# A nanobody against a VRR-NUC domain containing protein

The target is a VRR-NUC domain containing protein, with this sequence: MATLTDVVPTEHFEQREFVKWFRQTYHGVRIFAVPNGGARSIATAARLKAEGVCSGVPDLFIPAWKLWVEMKRQKGGVVSAEQKDWIAYLESVGYKTMVCKGAEDAKNKIMNLQQTS

The starting nanobody, numbered sequentially rather than by an antibody scheme, is: QVQLVESGGGSVQAGGSLRLSCAASGYTSAIYAIGWFRQAPGKEREGVAALRWRDGRTYYADSVKGRFTVSLDNAKNTVYLQMNSLKPEDTALYYCAALTSFDYRLLDEEVYLYWGQGTQVTVSA

Folding the sequences together gives this model.
């Protein structure tokens, strides 16, 4: 049981709000989600893994900026070992990455990146 | 994977100096910054200094500004923390950490994903 003061928006909510803001703000710059979540059956998970789905790949990609975005809740989000490894790998091969604690954090980081790039 | 190993800790009298080292290995090309953090007994861990890897720009907490200097030896993938004019209140376990995704908050421990195990610095009166 959680009190109203303990409610933290889901990652889904945060990602949706960020994507909406991004598209409204940067017309013509494409963003898309990597479908890392989904059905929880063992059979479905095995099939997706065989088709190339990998644990830890960041949630969103912005091709024009070579930027991967990992979305977390504002509180309680944990970067898994697989996520840490993917982030370091992507950086090592020339992509940029961000780990964002909610949509507002993501917006601030995007705006900061645009000012300092 | 990024690995970090601190060294150079020890005991010194007030007014003395120490130099800490943070040797980085693994995916070092993923590093945006190295930060130094410290935690005294019974206190929260705090940011001390940071160095942005690509251009060498440095950042300091007010409590150490003018006394501590951070620098990078690119050839050795090693960041140093030179600590001068040490005070008893500088006594702490010192950690280095690597920022491996873009963020601008270089003294905020929450943005760092890789951490060393720490090296003890003790400053006696």

All structures and effects on binding described here are computed, not measured.

## CDR3 on the target's strand and helices

What happens if the binder's CDR3 changes from F to D at position 102? Predicted affinity decreases sharply. The binder's F102 makes a backbone-to-backbone hydrogen bond with the target's T97, on a strand, and rests against the target's M98 and L113. The variant cannot be placed reliably, perhaps because a short, negative side chain covers that greasy patch poorly.

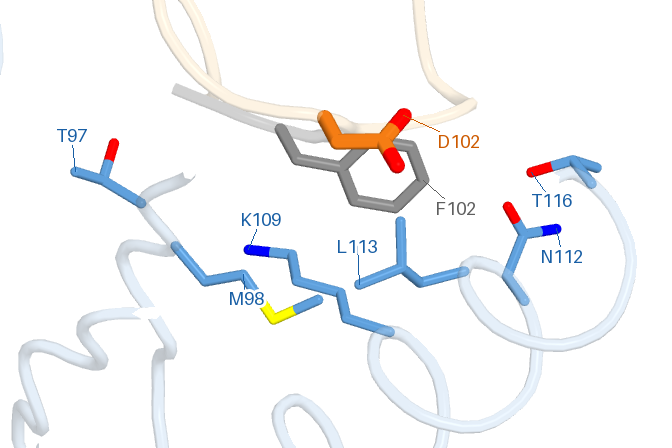
F to D at position 102, overlaid on the earlier pose near the target's T97, M98 and L113, with the old side chain gray, the new one orange and target residues blue. The close-ups each come from a single predicted structure, whose polar contacts are dashed; only those that persist from model to model count as bonds in the text.

How about R to G at position 105, further along the loop? This is expected to hurt badly. The binder's R105 forms a salt bridge with the target's D105, despite lying near the like-charged K109 on the same helix. Glycine removes the charge and loosens the backbone, either of which could explain why no dependable pose emerges.

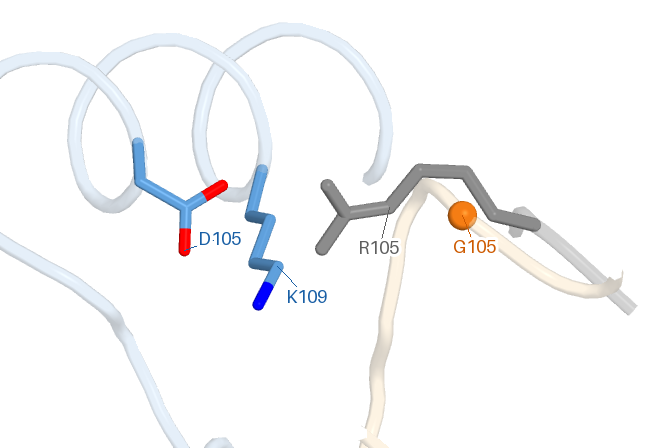
R to G at position 105, with the target's D105 and K109.

What does L to G at position 113 do? It is predicted to diminish binding greatly. The binder's L113 nestles against the target's V79 and K84, and its backbone hydrogen-bonds to K84. Glycine keeps the backbone atoms, yet the pose becomes uncertain, suggesting that leucine's hydrophobic bulk matters.

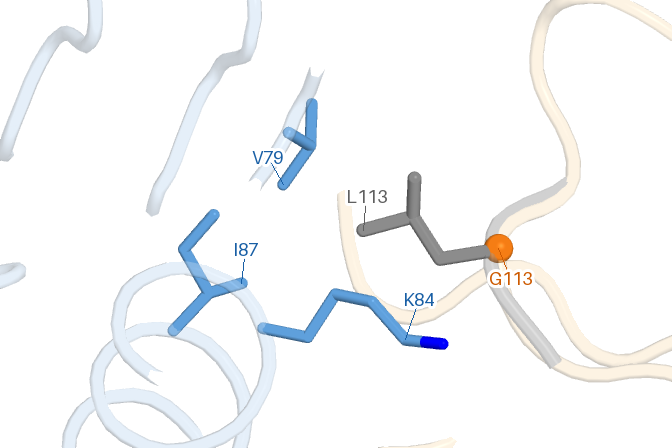
L to G at position 113, overlaid on the earlier pose by the target's V79, K84 and I87.

Suppose Y to F at position 104 comes together with R to N at position 105? Predicted affinity decreases. The binder's F104 keeps tyrosine's packing against the target's K109 and N112 and adds N108, while the binder's T100 gains a backbone hydrogen bond to the target's T97. But the binder's N105 finds no lasting partner. The lost salt bridge is the likelier cause, although the paired substitutions cannot be separated.

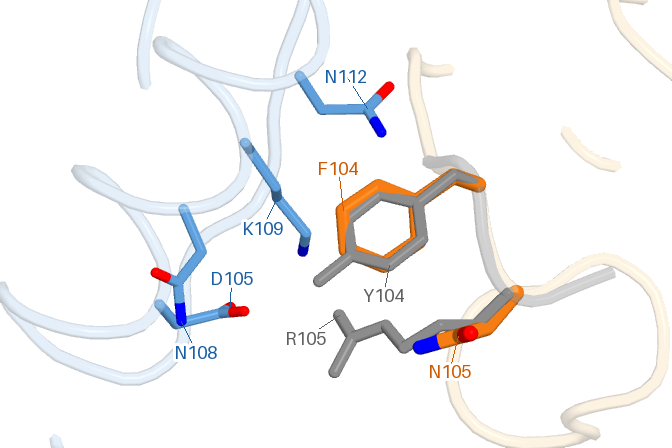
Y to F at position 104 and R to N at position 105, with the target's D105, N108, K109 and N112.

## CDR1 and the flanks of CDR3

What if A to W at position 30, in CDR1, accompanies R to N at position 105? The pair is expected to hurt severely, and the variant has no trustworthy placement. The binder's A30 sits against the target's A88 and E91, on a helix where tryptophan may not fit. The charge at binder position 105 is also gone, so neither substitution can take the blame alone.

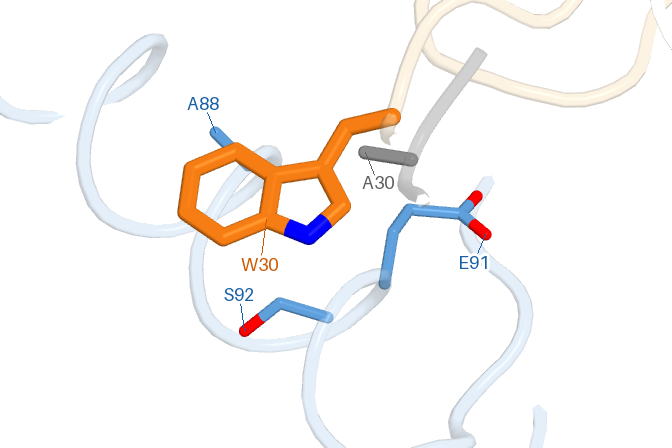
A to W at position 30, with the target's A88, E91 and S92.

Where does E to W at position 110, in CDR3, lead? Predicted affinity stays about the same. The binder's E110 forms a salt bridge with the target's K101, whereas tryptophan lies against the target's V99 and K101. Packing on valine and lysine's carbon chain plausibly makes up for the lost charge pair. The starting sequence remains the working design.

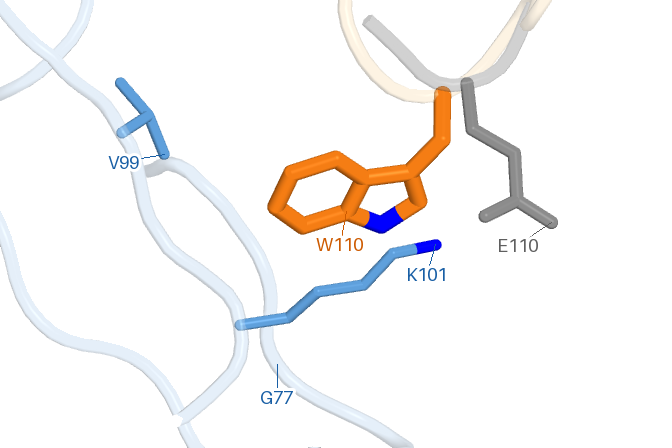
E to W at position 110, with the target's V99 and K101.

How does the binder fare with A to L at position 30 and Y to R at position 114? This variant is predicted to diminish binding steeply. The binder's Y114, in CDR3, leans on the target's K84 and hydrogen-bonds to its backbone. Arginine would bring positive charge to that lysine, and leucine may crowd the target's A88 and E91. With the pose unresolved, either or both could be responsible.

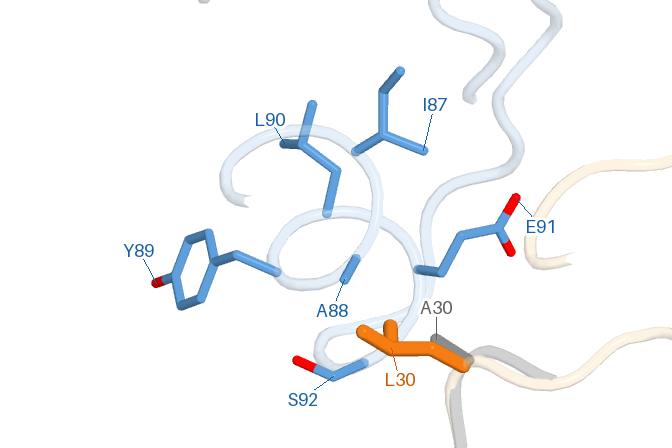
A to L at position 30, overlaid on the earlier pose by the target's A88, E91 and S92.

And Y to W at position 27, in CDR1, together with F to R at position 102? Predicted affinity increases. The binder's Y27 covers the target's A88 and Y89, and the larger W27 extends this to D85 and S92. The binder's R102 keeps the backbone bond to the target's T97 but trades M98 and L113 for packing on K96 and E91, with a salt bridge to E91. Unlike aspartate, arginine has the length and charge to suit that glutamate.

Elsewhere, the binder's Q1 gains a hydrogen bond to the target's D85, its S29 gains one to the backbone of the target's S92, and its T100 settles against the target's A88. The credit belongs to the pair, and both substitutions enter the working design.

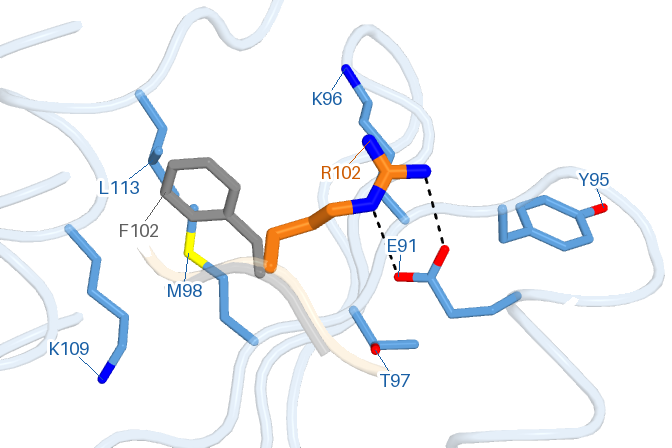
F to R at position 102, with the target's E91, K96, T97 and M98.

## Around the helix from target K84 to S92

What follows from W to L at position 27? Binding is predicted to be essentially unchanged. Leucine keeps contact with the target's A88 and S92 but gives up D85 and Y89. The binder's S29 also loses its hydrogen bond, and its A30 loses contact with the target's E91 and S92. These contacts appear dispensable here, so a smaller hydrophobic side chain may suffice. The working design keeps W27.

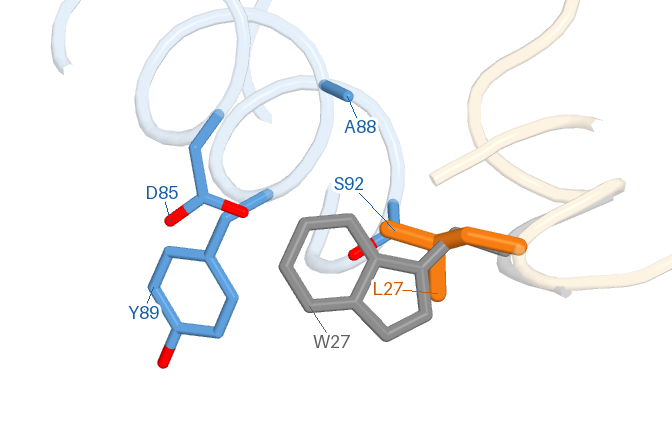
W to L at position 27, with the target's D85, A88, Y89 and S92.

What about Y to I at position 114 alone? It is expected to hurt a great deal. In the working design, the binder's Y114 packs against the target's K84 and A88 and hydrogen-bonds to the K84 backbone. Isoleucine, shorter and without a hydroxyl, holds no stable contact. The pose shifts, the hydrogen bonds from the binder's Q1 and S29 disappear, and its A30 leaves the target's E91. The tyrosine seems to help position the whole binder.

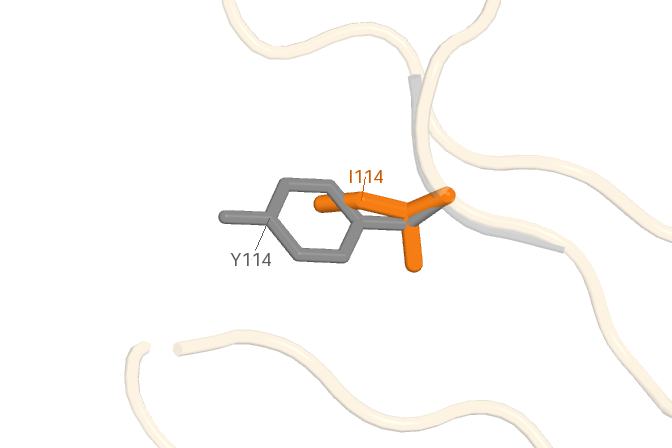
Y to I at position 114, with the old binder overlaid on the new pose and no target residue near enough to draw.

What comes of W to Y at position 27 combined with R to G at position 105? Predicted affinity decreases drastically, and the model settles on no reliable arrangement. Tyrosine merely restores the starting residue on the helix, while glycine removes the salt bridge to the target's D105. Glycine alone caused a large predicted loss earlier, making it the stronger suspect.

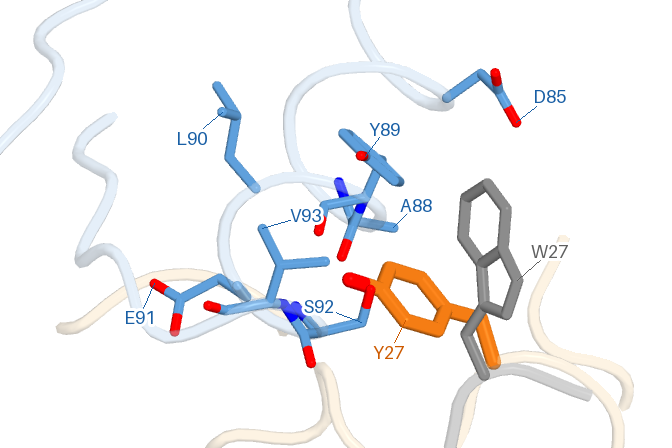
W to Y at position 27, overlaid on the earlier pose by the target's D85, A88, Y89 and S92.

How does T to N at position 100, in CDR3, turn out? It is predicted to diminish binding heavily, leaving the binder's placement in doubt. The binder's T100 touches the target's A88. Threonine offers that small nonpolar residue a methyl group, whereas asparagine offers a polar amide. This mismatch is plausible, though so modest a contact does not fully explain so large a loss.

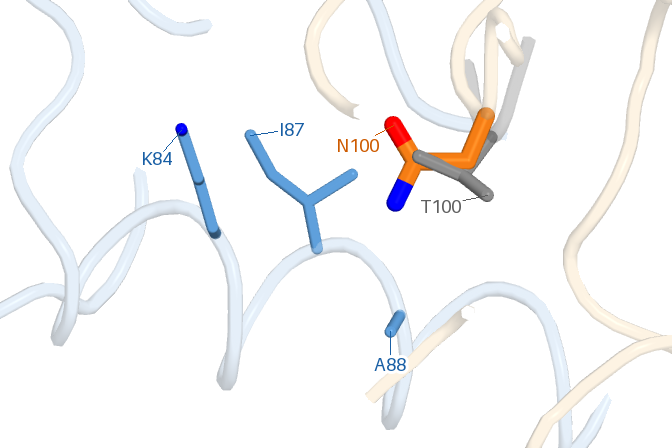
T to N at position 100, with the target's K84, I87 and A88.

## The two helical faces and the interface edge

Now, what of Y to F at position 104 with R to I at position 105? The combination is expected to hurt greatly and yields no credible pose. Phenylalanine preserved the packing on the target's K109 and N112 in an earlier variant. Isoleucine cannot pair with the target's D105, so suspicion again falls on losing arginine, though this variant does not isolate it.

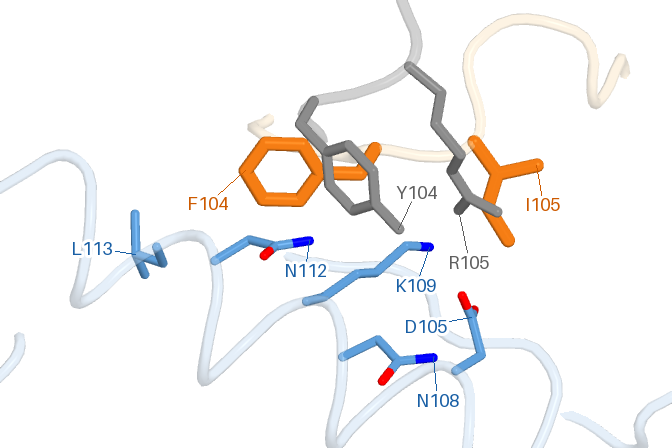
Y to F at position 104 and R to I at position 105, with the target's D105, N108, K109 and N112.

What results from A to L at position 30 with Y to I at position 114? Predicted affinity decreases markedly, and the complex cannot be modelled with confidence. The binder's A30 now lies against the target's A88, E91 and S92, where leucine may lack room. However, isoleucine at binder position 114 is very damaging by itself in the predictions, so this says little about leucine.

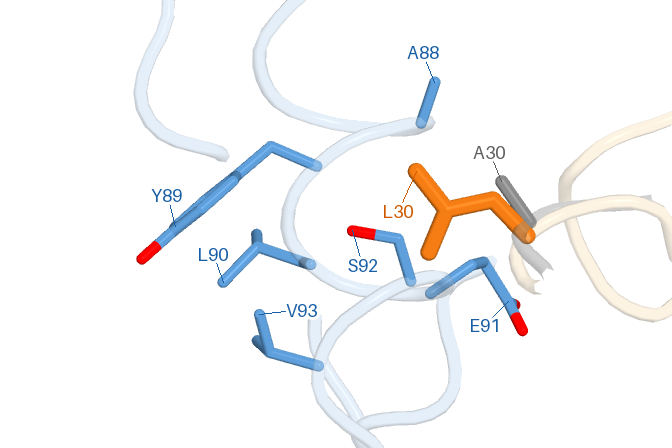
A to L at position 30, overlaid on the earlier pose by the target's A88, E91 and S92.

What does Y to R at position 114 do by itself? It is predicted to diminish binding strongly, with no well-defined pose. Arginine is long and can donate hydrogen bonds, but it lacks a ring and would bring like charge to the target's K84. Taken with isoleucine, this suggests that the site against the target's K84 and A88 favors tyrosine's combination of ring and hydroxyl.

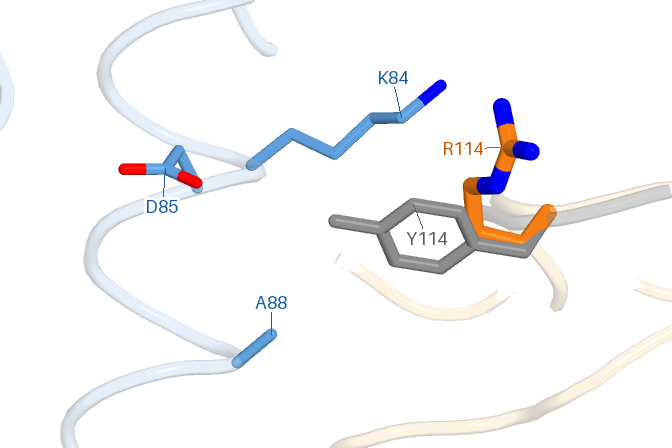
Y to R at position 114, overlaid on the earlier pose by the target's K84, D85 and A88.

And what of Y to N at position 32, in CDR1? This is expected to help. The binder's Y32 hydrogen-bonds to the target's E91 in the starting design, but in the working design it only grazes the target's L113. Asparagine just brushes the target's E91, so the contacts do not explain the gain. The substitution joins the working design.

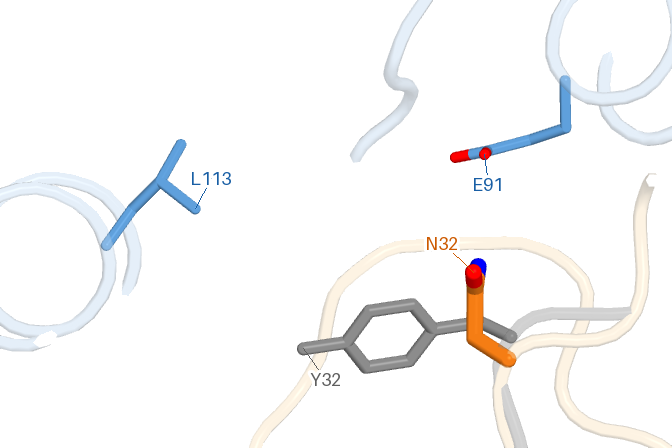
Y to N at position 32, with the target's E91 and L113.

## What the target wants from a binder

The best design carries Y to W at position 27, Y to N at position 32 and F to R at position 102. Its predicted affinity is far above that of the start, and its modelled interface is moderately confident.

Its sequence is: QVQLVESGGGSVQAGGSLRLSCAASGWTSAINAIGWFRQAPGKEREGVAALRWRDGRTYYADSVKGRFTVSLDNAKNTVYLQMNSLKPEDTALYYCAALTSRDYRLLDEEVYLYWGQGTQVTVSA

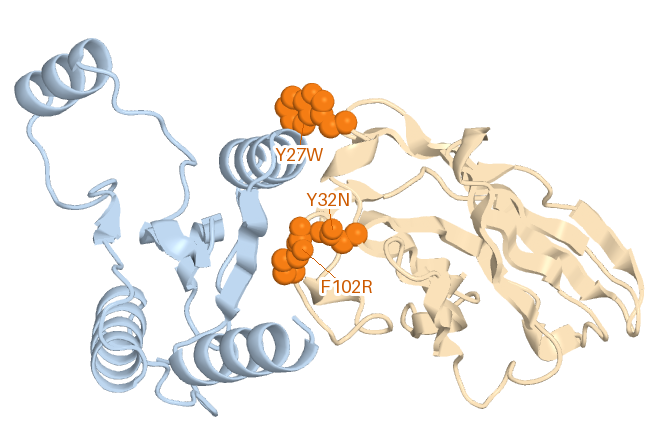
The whole final complex, with the target pale blue, the binder pale orange and the side chains that differ from the start as orange spheres.

The predictions favor an interface carried mainly by CDR3. They favor the binder's R105 opposite the target's D105, its hydrophobic L113 against the target's V79 and K84, and its Y114 and T100 on the helix bearing the target's K84 and A88. Binder position 102 pairs its backbone with the target's T97 and suits a large side chain, with arginine reaching the target's E91 in the best design. The binder's D103 and Y104 meet the target's K109 throughout the working designs, though neither is tested alone.

There is more freedom at binder position 27, where tryptophan and leucine fare alike, and at 110, where glutamate and tryptophan do. At 32, asparagine is favored over tyrosine once W27 and R102 are present.

The predictions argue against aspartate at binder position 102, asparagine at 100, glycine at 113, isoleucine or arginine at 114, and giving up arginine at 105. Keeping alanine at 30 is the cautious choice, although larger residues there appear only alongside other suspect substitutions.